Researcher: The target is a DUF309 domain-containing protein from Planctomycetaceae: MDDIEKEQAERFDEAIRLFDAEEFFACHDVLEELWSETYSESRDFLQGLIHAAVALFHFGEGNLSGARKMYESHVRYLKPYLPSYAGLDLTGFERAMEDCFAELIHAGREYPHGARLPADRIPRLSGFRQPPLPDSSGPPLL

The starting minibinder is: SELERKIEEKVDEYLALKEEQHVILNKIYKLMQKIKRQGGNPDPKDVKELKKLLKQDRKVIKKIFKVFMQMVELDKQQ

Structure prediction before any mutation:
């Protein structure tokens, strides 16, 4: 295994741990660094995860407009990778994200002032990890 | 509020830079595949162009990180 590919996989695992710890700023940092070094078809997948983390960060800080914009962007970036990619069940993750952001994405023209990030509905990326497929010929896990 | 408007403007700026970077990365990706097909004797013009694109990429990345940190700072002002 290439030392670069091993290091990238370890950093992806670190980003998942940070996401699940709700360290969204730190998760974004790790993913941005990995993204900046990635010149493959996985780049937009990483972009989608970065924007998911940024959306949750803004939501947790009370920036509802920023959270909604970043949420919508992450959906667009992940769409080509559905239903799953890089060992993640993305259809499941996107359903959990939609449930978490429901109040914001259904607000229409007006923001529901005082809306808060629902702690009991924050998705955990590790909950959507799949066992590696034995015959997968897709891009390696990052 | 004024703070909310500033944050929205920074989110828009961030997203615009990400779209700009997406265009550059697609060019880099295609050029890297082209060079890979040339084997052990890559065309010097293609290598020079790749170095130019990588330099552009680093400049956009610096702008992206700067704008992101500005968003974070605004968020902290609540």
């Amino acid at each position: 295994m290439d030392d670069i590919e091993k290091e990238q996989a370890e950093r992806f695992d670190e980003a998942i741990r940070l996401f699940d710890a709700e360290e969204f700023f730190a998760c974004h940092d790790v993913l941005e660094e990995l993204w900046s070094e990635t010149y493959s078809e996985s780049r937009d997948f990483l972009q989608g995860l970065i924007h998911a983390a940024v959306a949750l960060f803004h939501f947790g800080e009370g920036n509802l407009s920023g959270a909604r914009k970043m949420y919508e962007s992450h959906v667009r970036y992940l769409k080509p990778y559905l239903p799953s990619y890089a060992g993640l069940d993305l259809t499941g993750f996107e359903r959990a994200m939609e449930d978490c952001f429901a109040e914001l994405i259904h607000a229409g023209r007006e923001y529901p002032h005082g809306a808060r990030l629902p702690a009991d509905r924050i998705p955990r990326l590790s909950g959507f990890r799949q066992p590696p497929l034995p015959d997968s010929s897709g891009p390696p896990l990052l | 509020s004024e703070l909310e408007r500033k944050i929205e403007e920074k989110v828009d700026e961030y997203l615009a830079l990400k779209e700009e970077q997406h265009v550059i990365l697609n060019k880099i990706y295609k050029l890297m595949q082209k060079i890979k097909r040339q084997g052990g004797n890559p065309d010097p013009k293609d290598v020079k162009e790749l170095k130019k694109l990588l330099k552009q990429d680093r400049k956009v990345i610096k702008k992206i990180f700067k704008v992101f940190m500005q968003m974070v700072e605004l968020d902290k002002q609540q």

Modeller: However plausible they seem, all the structures and binding effects here are computed, not measured.

Researcher: The starting design has no reliable placement on the target, so its Lys18 has no contacts to describe. True or false: Lys18 to Thr would cost some binding.

Modeller: False; predicted binding improves greatly, and this becomes the running best. Thr18 rests against the target's Gln47 and His51, with a backbone hydrogen bond to Tyr77. A short, neutral side chain probably lets the first helix settle where a long, charged one cannot.

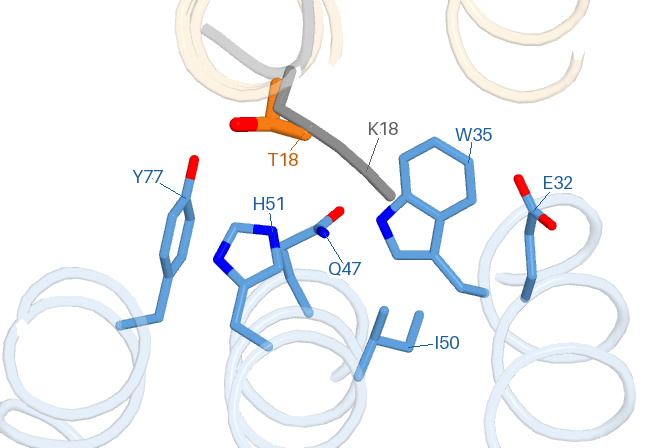
Binder Lys18 (gray) to Thr (orange), with target residues including Gln47, His51 and Tyr77 in blue. Each close-up shows one of several predicted models, with close polar atoms joined by dashes; the discussion ignores those that don't recur across predictions.

Researcher: On the binder's second helix, Phe68 lies against target Phe25, His28 and Val54. Which way does affinity move with Phe68 to Arg?

Modeller: Downward, in the prediction, so Phe68 stays. Arginine keeps target His28 and forms salt bridges with Asp29 and Glu32, but leaves Phe25 and Val54. Binder Met69 also loses target Phe25. The charge pairs apparently cannot repay the lost hydrophobic packing.

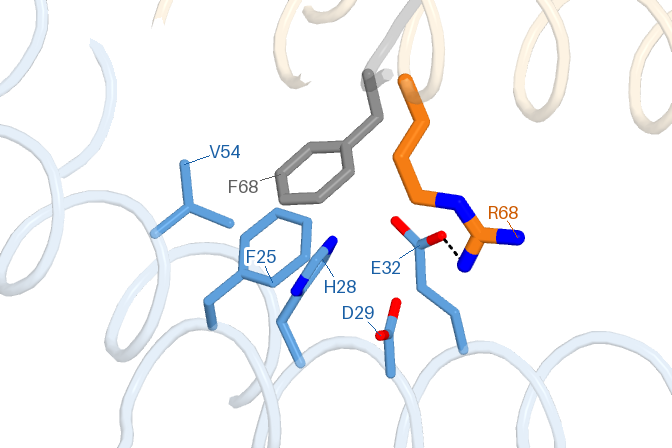
Phe68 to Arg, with target Phe25, His28, Asp29, Glu32 and Val54.

Researcher: Binder Phe65 only grazes target Glu32. Is binding preserved, improved or reduced following Phe65 to His?

Modeller: Predicted binding improves, and His65 is carried forward. It both touches Glu32 and hydrogen-bonds to it. The carboxylate likely prefers a ring that can donate a hydrogen bond to a purely nonpolar one.

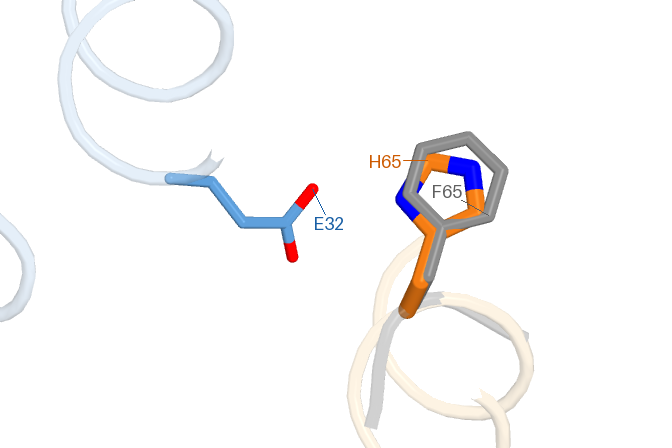
Phe65 to His, beside target Glu32.

Researcher: Binder Leu25 contacts target Tyr39 and Arg43, while binder Met71 contacts target His58 and Met70. Estimate whether Leu25 to Ala with Met71 to Gln improves, impairs or maintains binding.

Modeller: The pair is expected to improve it, and both join the running best. Ala25 keeps only Arg43, while Gln71 leaves Met70 but adds a hydrogen bond to His58. Binder Val11 also picks up target Met70. The new bond may help, but neither mutation can be credited alone.

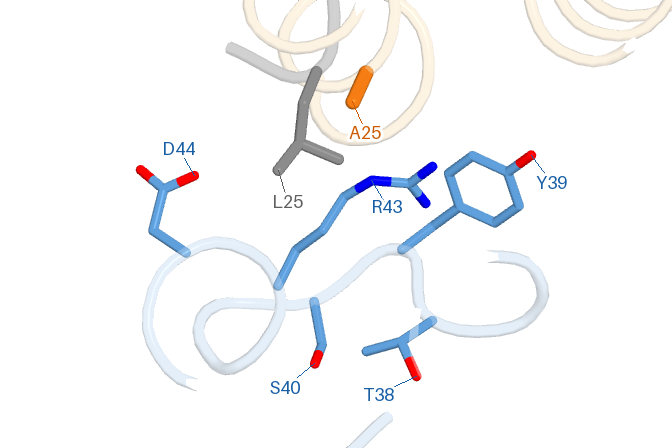
Leu25 to Ala, with target residues including Tyr39 and Arg43.

Researcher: Binder His65 touches and hydrogen-bonds to target Glu32. True or false: His65 to Gln would weaken binding.

Modeller: False; modelled binding is retained, and the running best keeps histidine. Glutamine packs less but preserves the hydrogen bond, suggesting that a polar partner for Glu32 matters more than a ring.

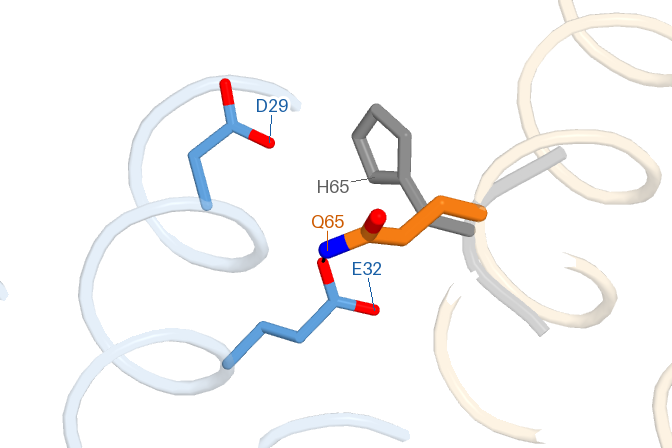
His65 to Gln, with target Asp29 and Glu32.

Researcher: Binder Gln71 sits against target His58 and hydrogen-bonds to it. Where does affinity go with Gln71 to Leu?

Modeller: Predicted affinity falls, so Gln71 stays. Leucine still touches His58 but cannot make that bond, and binder Ile7, Val11 and Tyr14 each lose a contact. A polar side chain here may suit the histidine and help seat the neighbouring binder helix.

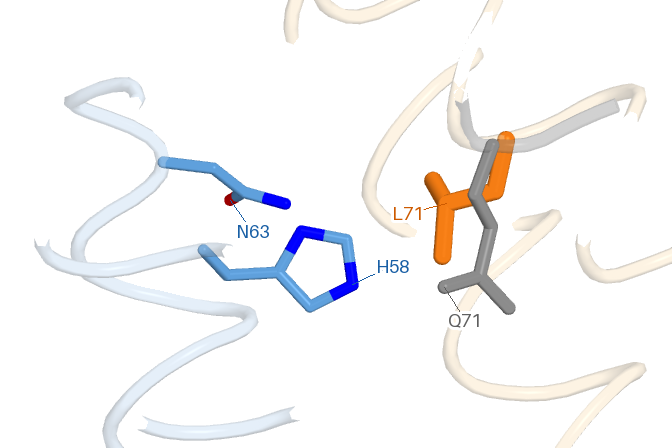
Gln71 to Leu, with target His58 and Asn63.

Researcher: Binder Gln21 leans on target Trp35. Does Gln21 to Met preserve, improve or reduce binding?

Modeller: It reduces computed binding and is dropped. Methionine still meets Trp35, and binder His65 loses its packing against target Glu32. Those contacts explain little, though the position may prefer a polar group.

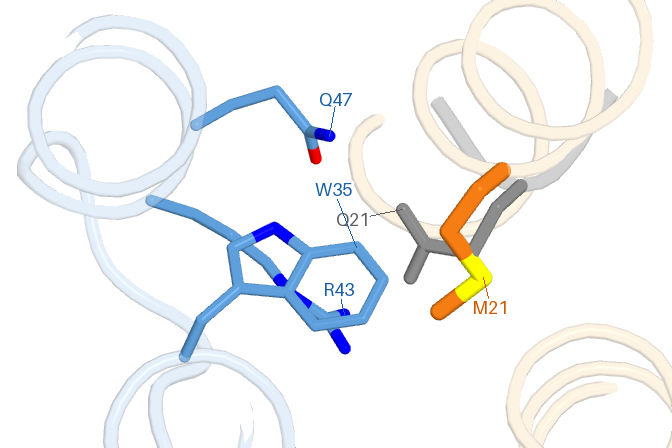
Gln21 to Met, with target Trp35, Arg43 and Gln47.

Researcher: Binder Ile61 touches target Trp35 and Ser36. What is your estimate for Ile61 to Val?

Modeller: It is expected to maintain binding, and Ile61 remains. Valine, one carbon smaller, keeps Trp35 but loses Ser36, while binder Asp75 and Gln78 gain hydrogen bonds to target Asn63. Either the serine contact matters little or those gains offset it.

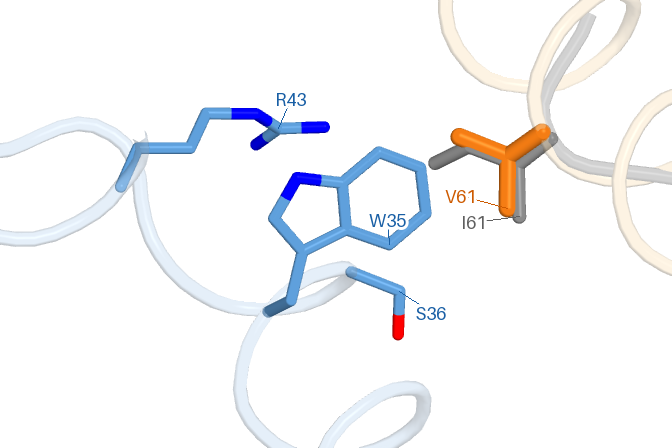
Ile61 to Val, with target Trp35, Ser36 and Arg43.

Researcher: Back to binder Gln21, against target Trp35. True or false: Gln21 to Phe would cost some binding.

Modeller: True, the prediction is a loss, so the running best is unchanged. The ring reaches both Trp35 and target Arg43, yet touching more does not help. A bulky nonpolar group may be a poor match for this partly charged patch.

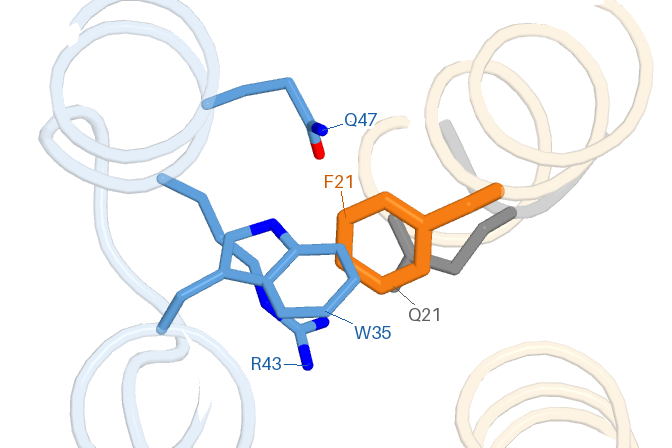
Gln21 to Phe, with target Trp35, Arg43 and Gln47.

Researcher: From that same glutamine on target Trp35, which direction does affinity take with Gln21 to Asp?

Modeller: Upward, as modelled, and Asp21 enters the running best. It keeps Trp35 and adds a salt bridge to target Arg43, while binder Ala25 gains target Tyr39. Since methionine and phenylalanine both fare worse than glutamine, the site probably favors polarity, especially a charge complementary to the arginine.

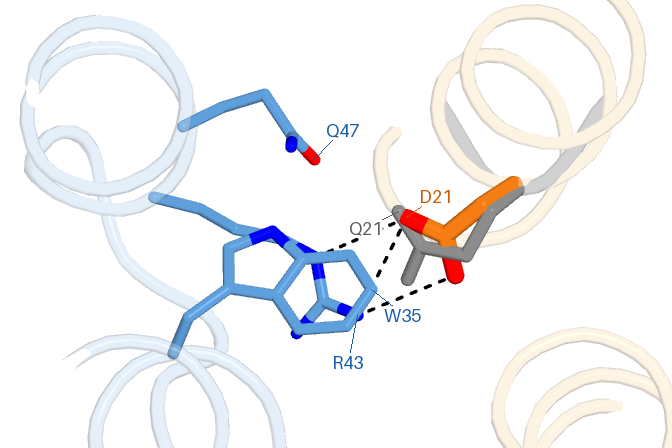
Gln21 to Asp, with target Trp35, Arg43 and Gln47.

Researcher: Binder Val11 nestles among target His58, Gly66, Lys69 and Met70. Is binding preserved, improved or reduced after Val11 to Thr?

Modeller: Improved, by the prediction, so Thr11 is kept. It touches only Gly66 and Lys69. Binder Asp75 gains a hydrogen bond to target His58, and binder Gln78 one to the backbone of target Gly62, although some other contacts disappear. Swapping a methyl for a hydroxyl may let the helices sit more favorably, but the cause is unclear.

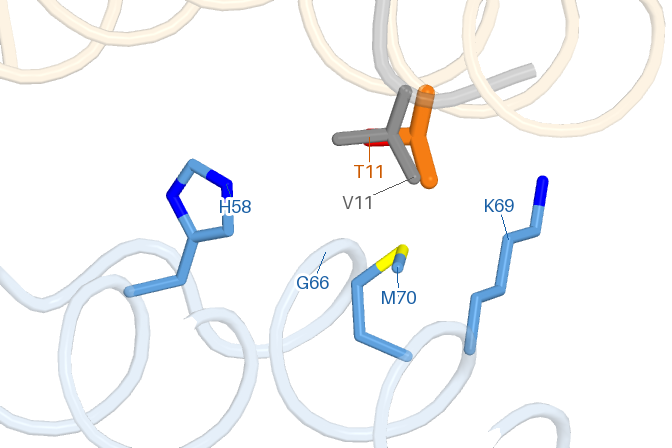
Val11 to Thr, with target His58, Gly66, Lys69 and Met70.

Researcher: Binder Ile28 rests on target Tyr39. Would you expect Ile28 to Tyr to improve, impair or maintain binding?

Modeller: It is predicted to maintain it, so Ile28 stays. The new ring meets Tyr39, but binder Met32 no longer does, so the added bulk seems merely to displace a neighbour's contact.

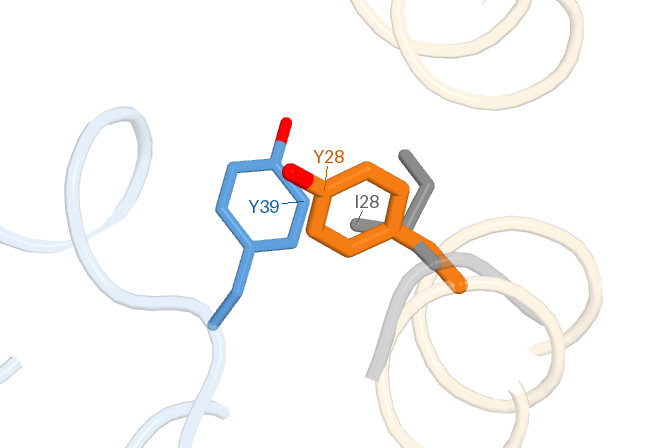
Ile28 to Tyr, beside target Tyr39.

Researcher: Binder Glu8 brushes target Ser65, Lys69 and Tyr111, and binder Glu19 hydrogen-bonds to target Tyr77. True or false: Glu8 to Gln with Glu19 to Ile would sacrifice binding.

Modeller: False; computed binding holds, and neither is carried forward. Gln8 settles against Ser65, while Ile19 has no lasting target contact. The bond to Tyr77 looks dispensable, though one mutation could mask the other.

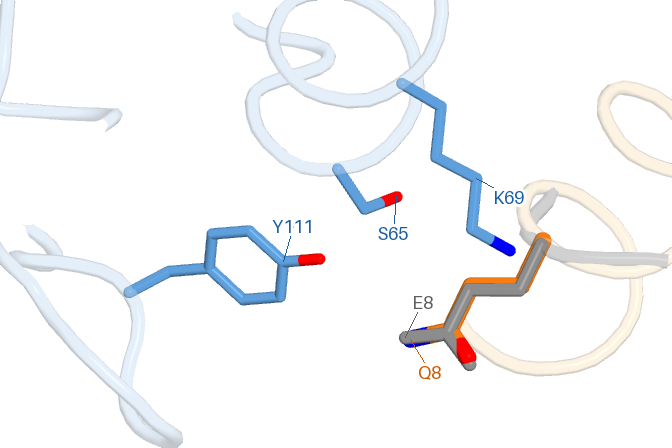
Glu8 to Gln, with target Ser65, Lys69 and Tyr111.

Researcher: Binder Phe68 now contacts target Phe57 as well as Phe25, His28 and Val54. Which way does Phe68 to Arg move affinity in this design?

Modeller: Downward again in the prediction, and Phe68 is retained. Arginine keeps all those partners except Phe57 and hydrogen-bonds to target His28 and His58. Its polar contacts differ between the two designs and suffice in neither, which suggests this largely hydrophobic patch suits an aromatic ring better than a charge.

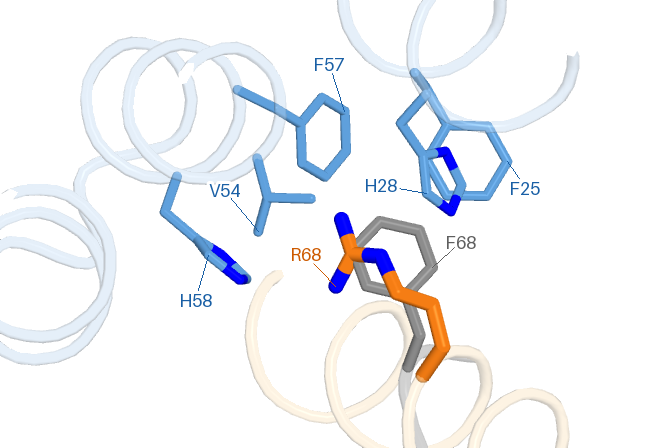
Phe68 to Arg, with target Phe25, His28, Val54, Phe57 and His58.

Researcher: Binder Asp12 forms a salt bridge with target Lys69, and binder Val72 touches target Phe25 and Phe57. Is binding preserved, improved or reduced by Asp12 to Ile with Val72 to Ser?

Modeller: Preserved, as modelled, and the running best stands. Ile12 finds no steady partner, Ser72 keeps only Phe57, and binder His65 regains packing against target Glu32. The salt bridge may be worth little, as is common where water competes for the charges.

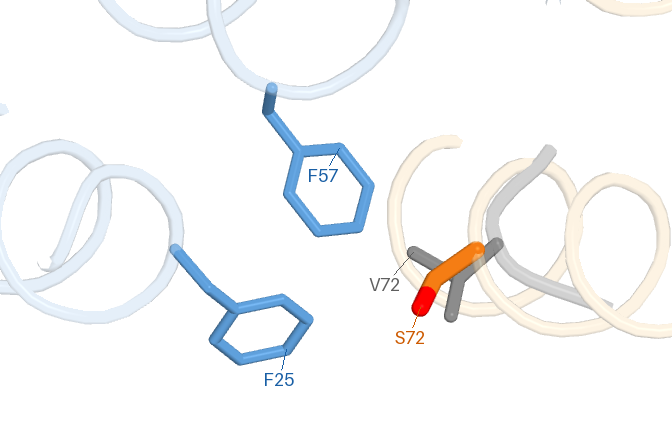
Val72 to Ser, with target Phe25 and Phe57.

Researcher: With binder Val72 still against target Phe25 and Phe57, estimate the effect of Val72 to Thr alone.

Modeller: Binding is expected to stay level, so Val72 remains. Threonine, like serine, keeps Phe57 and loses Phe25. This position probably lies at a tolerant edge of the hydrophobic patch.

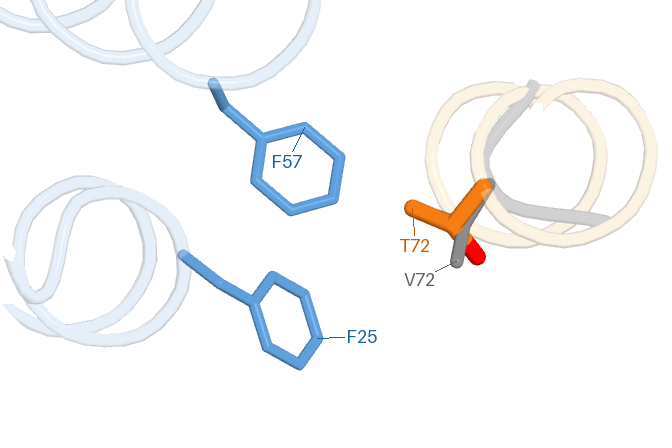
Val72 to Thr, with target Phe25 and Phe57.

Researcher: Binder Glu8 still only skims target Ser65, Lys69 and Tyr111. True or false: Glu8 to Leu would cost binding.

Modeller: False; predicted binding is about the same, and Glu8 stays. Leucine lies against target Lys69, Glu110 and Tyr111, but such a charged surface probably offers little reward for nonpolar packing.

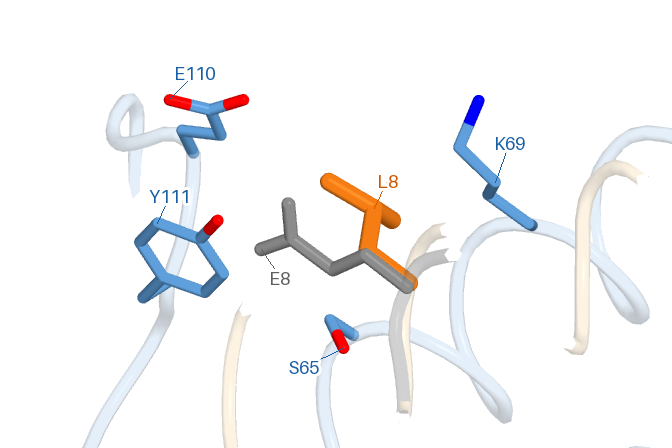
Glu8 to Leu, with target Ser65, Lys69, Glu110 and Tyr111.

Researcher: Which design ranks highest overall?

Modeller: The one combining Val11 to Thr, Lys18 to Thr, Gln21 to Asp, Leu25 to Ala, Phe65 to His and Met71 to Gln. It is predicted to bind far better than the start, with a confidently modelled interface. Its sequence is: SELERKIEEKTDEYLALTEEDHVIANKIYKLMQKIKRQGGNPDPKDVKELKKLLKQDRKVIKKIHKVFMQQVELDKQQ

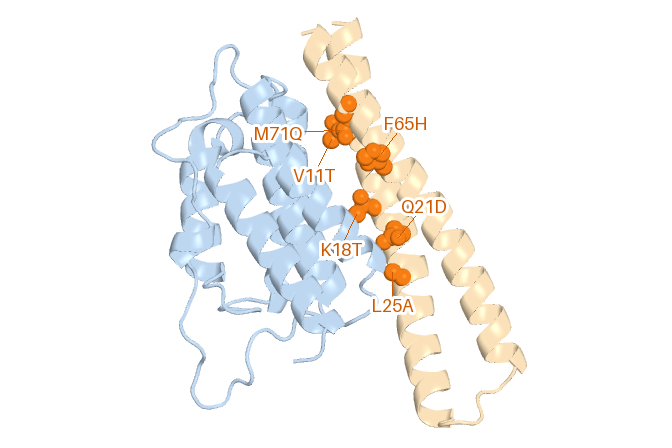
The final complex, with the target pale blue, the binder pale orange and side chains that differ from the start as orange spheres.

Researcher: What does this target want from a binder?

Modeller: On the binder's first helix, the predictions favor compact polar side chains: Thr18 against target Gln47 and His51, Asp21 beside target Trp35 and paired with Arg43, and Thr11 against target Gly66 and Lys69.

On the second helix, they favor aromatic Phe68 on target Phe25, His28, Val54 and Phe57, with polar neighbours. Binder position 65 takes histidine or glutamine to hydrogen-bond to target Glu32. Position 71 does better with glutamine than leucine beside target His58, although that hydrogen bond does not persist in the final design.

Binder positions 8, 28, 61 and 72 tolerate the mutations tried, as do 12 and 19 within paired changes. The predictions argue against lysine at 18, methionine or phenylalanine at 21, leucine at 71 and arginine at 68, even where the replacement offers new contacts.